User: The target is a PPOX class F420-dependent oxidoreductase from the Parcubacteria group, possibly one domain of it.

Target sequence: MAMSFPQNILDFLKEPNFMVLGTVRKDGTPQMTIVWFEHESGTFKISTTTQRVKYKNIAKNPNVTMLVYDRGNPYRYLQIQGKVSDIAKEGAHDFIDKLSGRYTGNAKYKNDPDRKEDRAIISIEPIRYSSIGFPTS

Starting minibinder, 68 residues: DDDDDADAGLDISKNLKSKNPFVNLAALMAFFWANLDKMSRKFRRKVHDAIPRLLEEIAELGLEKQVD

In silico complex, binder last:
């Protein structure tokens, strides 16, 4: 098993906190954006469209960084280095609806009600992490 | 800055100069990972203390509502 999280961090990852996703531009500089995410079976998944800068960045460089933080206590956070393992268009509109339900309570994503965006699911494998505010025992 | 000499190039005050908290956050996170095995315990605490302040700034500026 390349990497796993302890149970207290796994429980934290079930909560609808935001992720700051860092992707690498062509010039090597980072782009930081806030995304919704789901963590399932050791994989992080986010939604984006093919026209976004972050999508173009990961198509060229799959290395990413992630910061997941507790909005109620910003001294509890998780920094993760990751690598994109999959980019899938199948099911992408259902996935953003699922994320919308998780984060807003409305399982119909309001910003694209007609499903016109060219959406993709980005799967990210964690490589290593550092956490603060999570007791080790 | 007084940390420049004590910690040869390990000075996070320069990583906090932008008015854009995402720029500062990107710089701090990149610094952290590039120096993880070299940072003293004291310096890791400085990075740890700086990140929550940036997250609070992001929230105060309403930047969390710009979910991409």

Where does the binder sit?

Advisor: Its second and third helices and its tail lie against the target's strands and nearby loops. All structures and outcomes here are computed predictions, not measurements.

User: Any binding penalty from the binder replacement L63W?

Advisor: Yes, a predicted penalty. Binder Leu63, in the tail, only grazes target Ile34, and so does tryptophan. Binder Trp33 gains packing against target Ser130, so the contacts don't explain the decline.

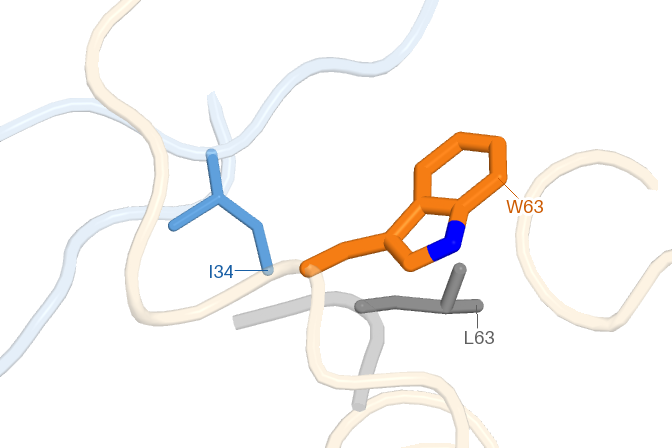
L63W beside target Ile34, with the old side chain gray, the new one orange and target residues blue. Only one of the repeated predictions is pictured each time, with dashes for its possible hydrogen bonds; the text follows the consensus of the predictions, so the two can differ.

User: True or false: E56N, L63S and D68E together strengthen binding.

Advisor: False; predicted binding gets weaker. Binder Glu68 pairs with target Arg52 and Arg119, but lacks Asp68's links to target Lys54 and the Ile34 backbone. Binder Asn56 loosens against target Pro74, and position 63 stays marginal. No replacement can be singled out.

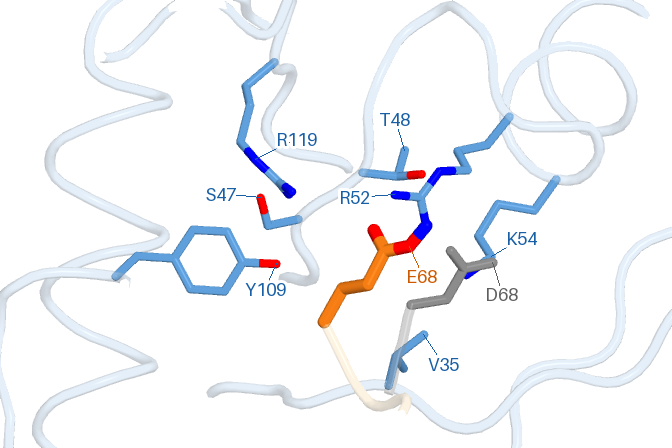
D68E near target Arg52, Lys54 and Arg119.

User: In which direction do L36E, H48D and P52A push binding?

Advisor: Upward, in the prediction, making this variant the running best. Binder Glu36, in helix 2, forms a salt bridge with target Arg128, which leucine only brushed. In helix 3, Asp48 and Ala52 give up some contact with target Tyr77, while binder Arg44 and Asp49 gain hydrogen bonds to target Ser130 and Tyr75, respectively. The new polar links may outweigh the losses, but the credit belongs to the set.

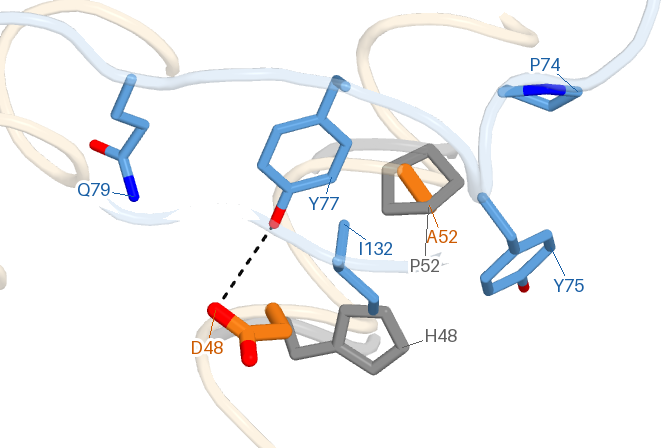
H48D and P52A near target Pro74, Tyr75, Tyr77 and Ile132.

User: Would F22Y, I51L and L55A likely compromise the binder's hold?

Advisor: Yes, severely, with no reliable placement predicted. Binder Phe22 had rested on target Val20, Met32 and Ile34, Ile51 on target Tyr77, and Leu55 on target Leu67 and Tyr69. An added hydroxyl and a shortened side chain could both spoil this nonpolar fit.

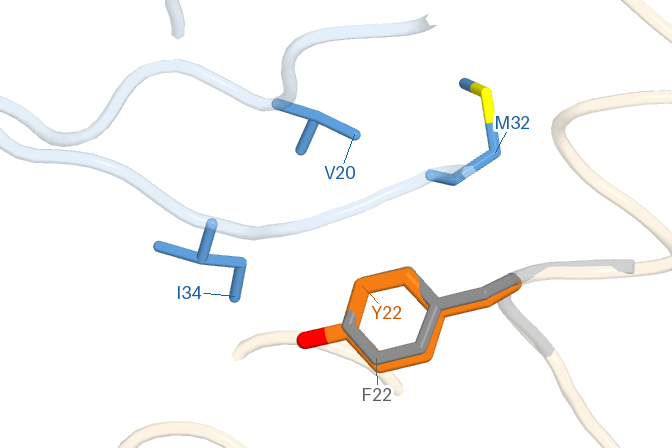
F22Y laid onto the earlier pose, near target Val20, Met32 and Ile34.

User: What would you anticipate from L25F, E36N and D68V?

Advisor: A large predicted decline, with the binder's position uncertain. Phenylalanine may crowd the spot where binder Leu25 meets target Val20 and Leu67. The other replacements remove charges that paired binder Glu36 with target Arg128, and Asp68 with target Arg52 and Arg119.

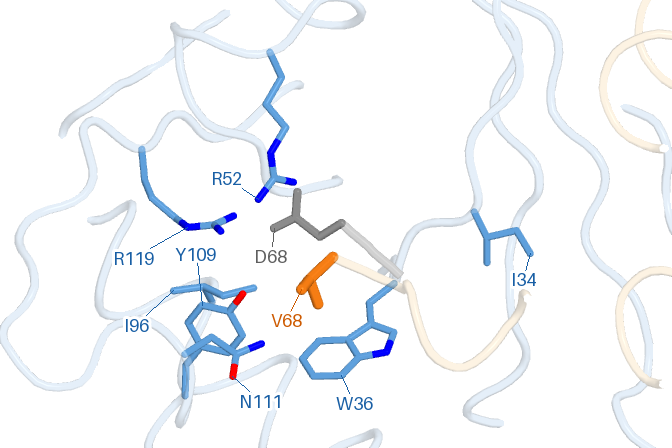
D68V near target Arg52 and Arg119.

User: Any binding penalty from E56K?

Advisor: None predicted, and no bonus either, so the running best stands. Binder Glu56 lies against target Pro74, while lysine only skims it. Neither that contact nor the negative charge seems essential.

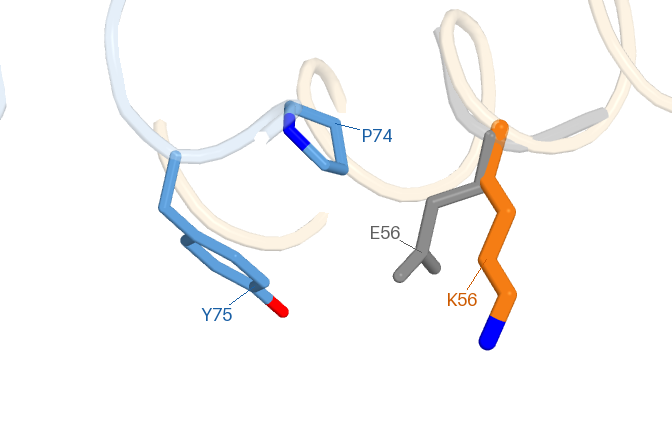
E56K beside target Pro74 and Tyr75.

User: True or false: F32L, D48Q and E56P strengthen binding.

Advisor: False; modelled binding gets much weaker. Binder Leu32 hardly reaches target Gln79 and Ser130, which phenylalanine covered, and binder Glu64 loses its hydrogen bond to target Tyr69 and some packing. Binder Gln48 still meets target Tyr77 and Ile132. Proline may also distort helix 3.

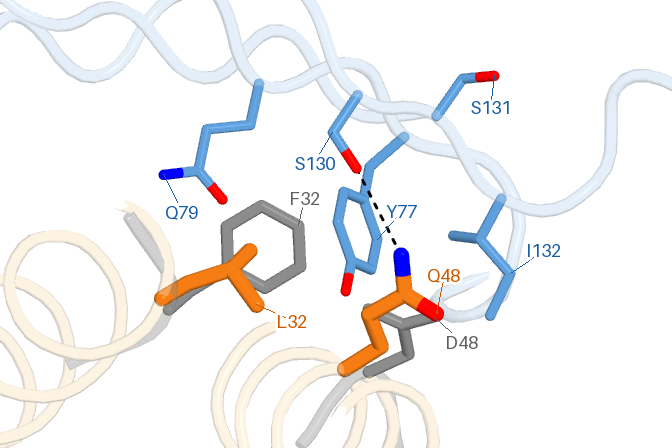
D48Q and F32L near target Tyr77, Gln79, Ser130 and Ile132.

User: In which direction does E56L push binding?

Advisor: Nowhere; predicted binding stays about level, and the replacement is not kept. Leucine rests on target Pro74 just as glutamate does, again suggesting a tolerant position.

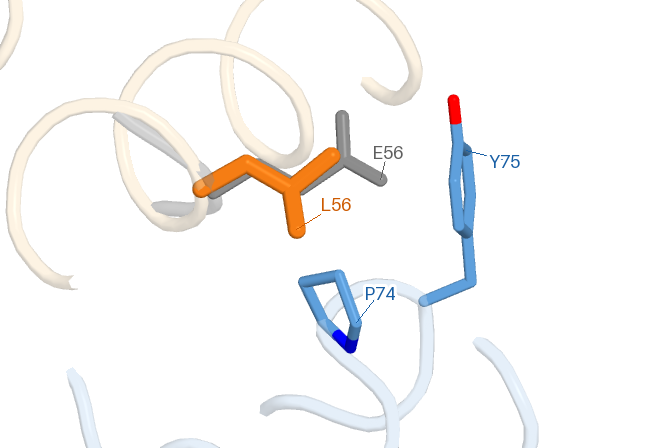
E56L beside target Pro74 and Tyr75.

User: Would A26E, M29F and V67E likely compromise the hold?

Advisor: Yes, greatly, and the predicted complex becomes unreliable. Binder Ala26 had nestled against target Pro30 and Met32, and binder Val67 against target Phe18, Ile34, Val35 and Trp36. Both nonpolar patches probably disfavor a charge. A rigid ring may also fit poorly where flexible binder Met29 meets target Thr65, Leu67 and Gln79.

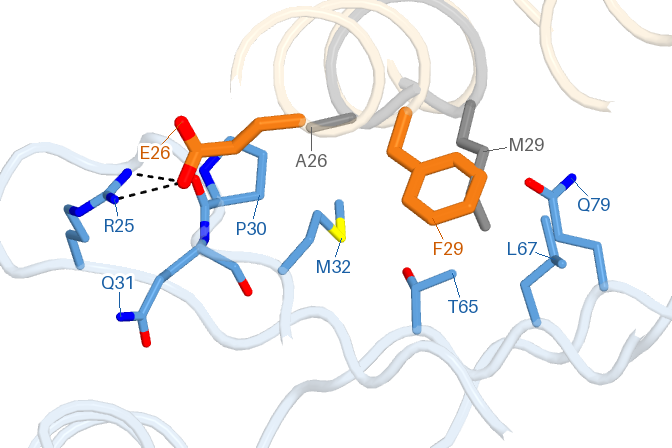
M29F and A26E near target Pro30, Met32, Thr65 and Leu67.

User: What outcome would you anticipate from L55K, E56D and I58M?

Advisor: A steep predicted decline, with no dependable binding arrangement. Lysine brings a charge to where binder Leu55 covered target Leu67 and Tyr69, a plausible cause. It is not isolated from the replacements at binder Glu56, beside target Pro74, and binder Ile58, which grazed target Ile34 and Tyr69.

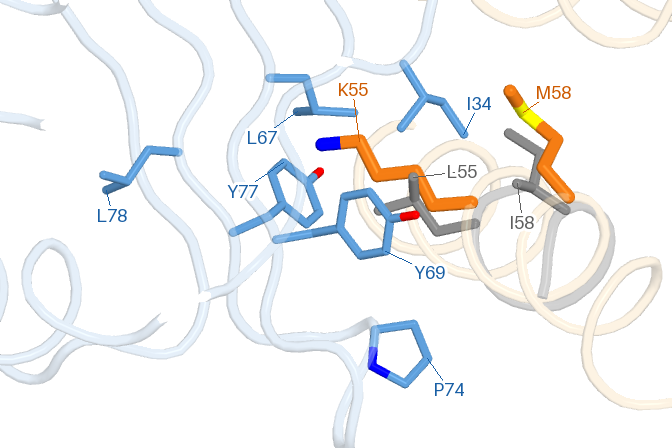
L55K and I58M laid onto the earlier pose, near target Ile34, Leu67 and Tyr69.

User: Any binding penalty from F22I, E56K and I58R?

Advisor: Yes, a heavy predicted penalty, and no clear placement. E56K was neutral alone, so suspicion falls on the others. Isoleucine may not cover target Val20, Met32 and Ile34 as binder Phe22 did, and arginine may disturb the packing around binder position 58.

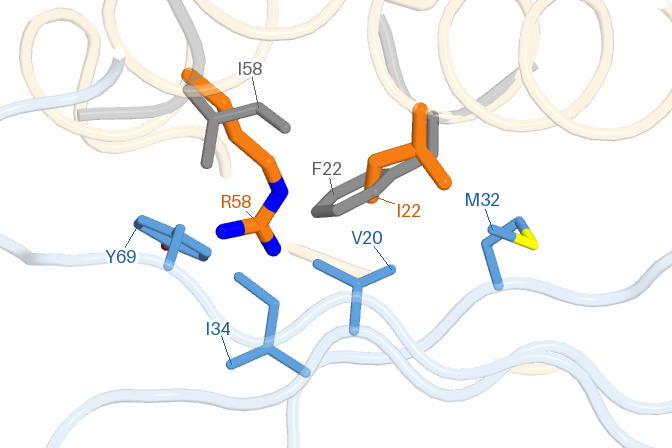
F22I and I58R laid onto the earlier pose, near target Val20, Met32, Ile34 and Tyr69.

User: True or false: R44M strengthens binding.

Advisor: False; binding is predicted to weaken. Binder Arg44, in helix 3, hydrogen-bonds to target Ser130. Methionine's side chain cannot donate that bond and finds no lasting contact, which probably explains the loss.

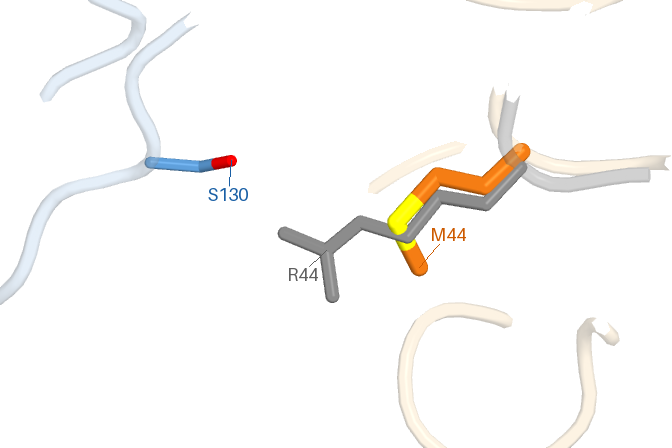
R44M beside target Ser130.

User: In which direction does A52S push binding?

Advisor: Downward, as modelled. Binder Ala52 sits against target Pro74 and Tyr75. Serine adds a hydrogen bond to that proline's backbone, but binder Asp49 loses its bond to target Tyr75, and binder Glu64 its packing on target Tyr69. The new bond apparently doesn't repay those losses.

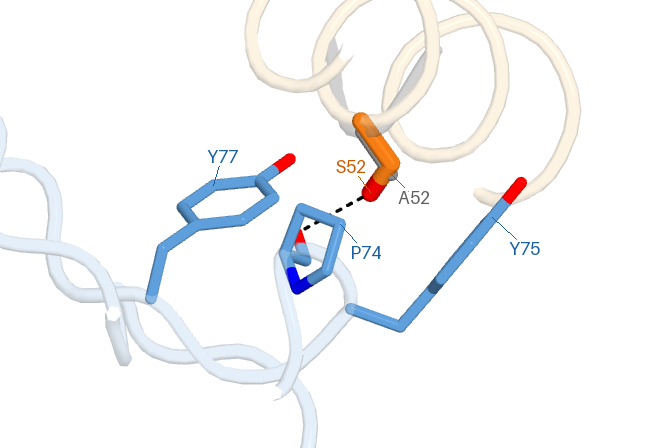
A52S near target Pro74, Tyr75 and Tyr77.

User: Would M29Q, W33V and D48W likely compromise the hold?

Advisor: Yes, badly; the prediction no longer settles on a complex. Valine is probably too small to span target Gln79, Gln81, Arg128 and Tyr129 as binder Trp33 did. Binder Gln29 adds polarity near target Leu67, and binder Trp48 adds bulk where aspartate bonded to target Tyr77. Any of these could contribute.

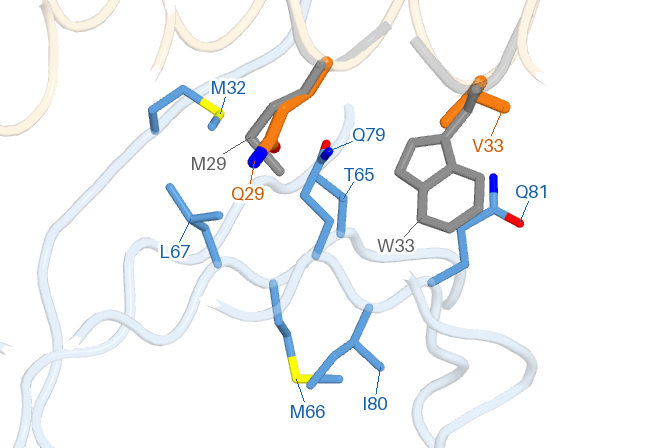
W33V and M29Q laid onto the earlier pose, near target Thr65, Leu67, Gln79 and Gln81.

User: What would you anticipate from A59K?

Advisor: A predicted improvement, and this variant becomes the running best. Binder Ala59, in helix 3, had no consistent target contact. The longer lysine reaches a target loop and hydrogen-bonds to the backbone of its Arg71, plausibly extending the interface.

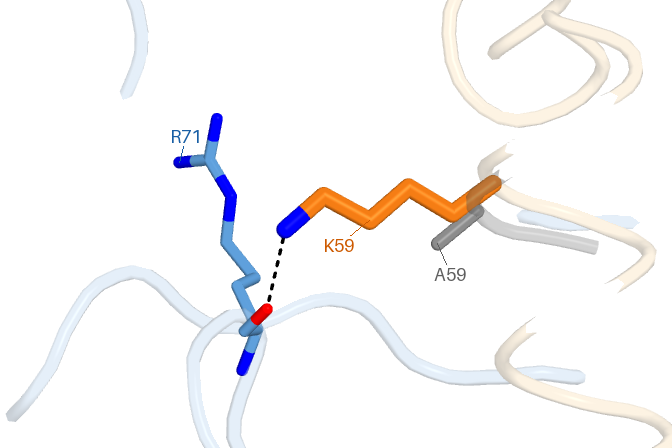
A59K beside target Arg71.

User: Any binding penalty from W33Y?

Advisor: Yes, a large predicted one, leaving the docking uncertain. Binder Trp33 spreads over target Gln79, Gln81, Arg128 and Tyr129. Tyrosine is also aromatic, so tryptophan's size and shape seem to matter.

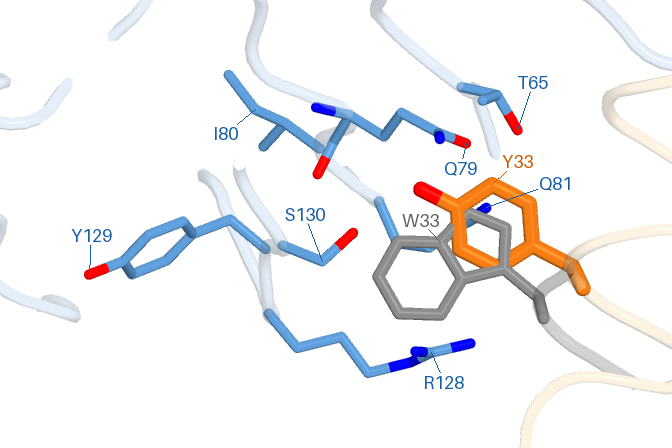
W33Y near target Gln79, Gln81, Arg128 and Tyr129.

User: True or false: L25N strengthens binding.

Advisor: False; predicted binding is far weaker, with no trustworthy placement. Binder Leu25 fits against target Val20 and Leu67. Asparagine is similar in size, but those side chains offer its amide no hydrogen bonds, so burying it is probably costly.

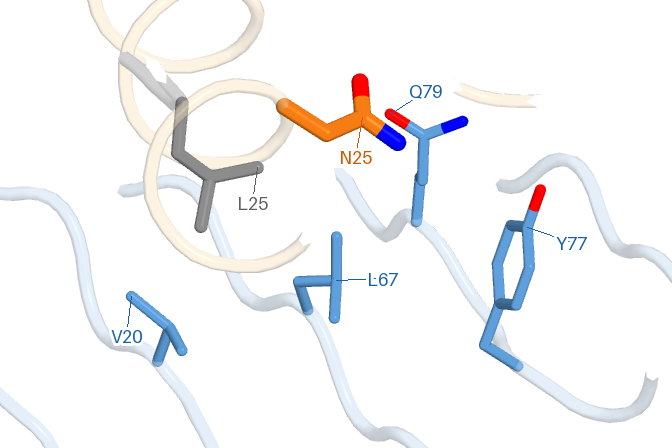
L25N near target Val20 and Leu67.

User: In which direction do L55R, Q66R and D68E push binding?

Advisor: Sharply downward, with no convincing complex predicted. Binder Gln66 only brushed target Ile34, and Glu68 retains the charge that paired with target Arg52 and Arg119. Charged binder Arg55 facing target Leu67 and Tyr69 is the likeliest problem, though this variant doesn't isolate it.

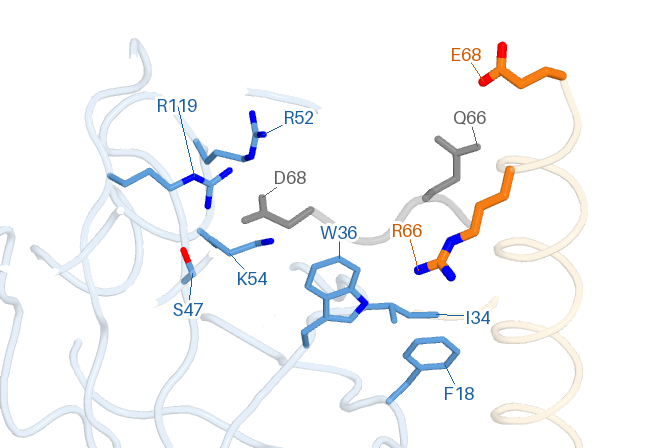
D68E and Q66R laid onto the earlier pose, near target Ile34, Arg52 and Arg119.

User: Would L55E likely compromise the hold?

Advisor: Yes, the predicted loss is large, and the binder's placement is unresolved. Here binder Leu55 changes alone, supporting the inference that target Leu67 and Tyr69 need a nonpolar partner.

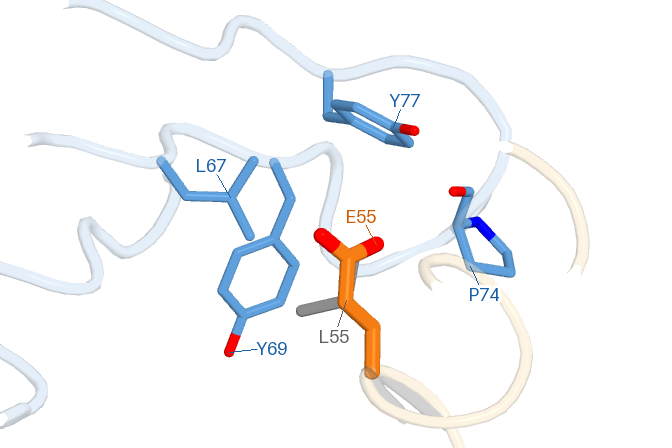
L55E laid onto the earlier pose, near target Leu67 and Tyr69.

User: Which design is best overall?

Advisor: The one carrying L36E, H48D, P52A and A59K, which has a confidently modelled interface and is predicted to bind far better than the start.

Final sequence: DDDDDADAGLDISKNLKSKNPFVNLAALMAFFWANEDKMSRKFRRKVDDAIARLLEEIKELGLEKQVD

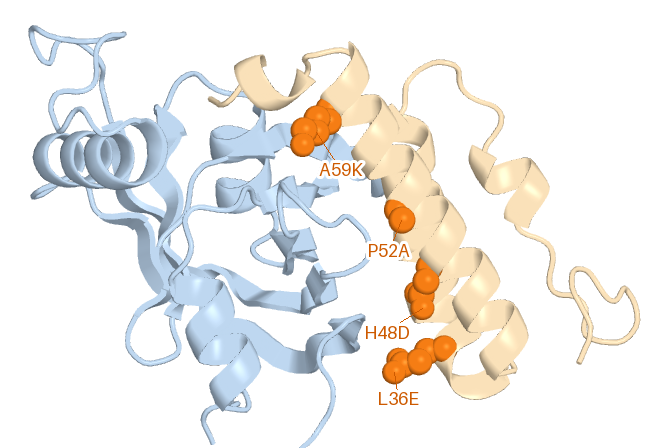
The final complex, with the target pale blue, the binder pale orange and side chains that differ from the start as orange spheres.

User: What does this target want from a binder?

Advisor: The predictions favor a nonpolar core against the target's strands. Single replacements support binder Leu25 and Leu55 around target Leu67, and the broad ring of binder Trp33. Binder Phe22, Ala26, Met29, Phe32 and Ile51 complete that face, though they changed only in combinations.

Around the core, the predictions favor polar partners: binder Arg44 for target Ser130, and binder Lys59 for the target Arg71 backbone. Acidic binder Glu36 and Asp48, facing target Arg128 and Tyr77, are favored together with a small Ala52. The tail's Asp68 pairs with target arginines, while binder position 56 accepts glutamate, lysine or leucine.

They disfavor polarity at binder position 25, charge at 55, a smaller side chain at 33, methionine at 44, serine at 52 and tryptophan at 63.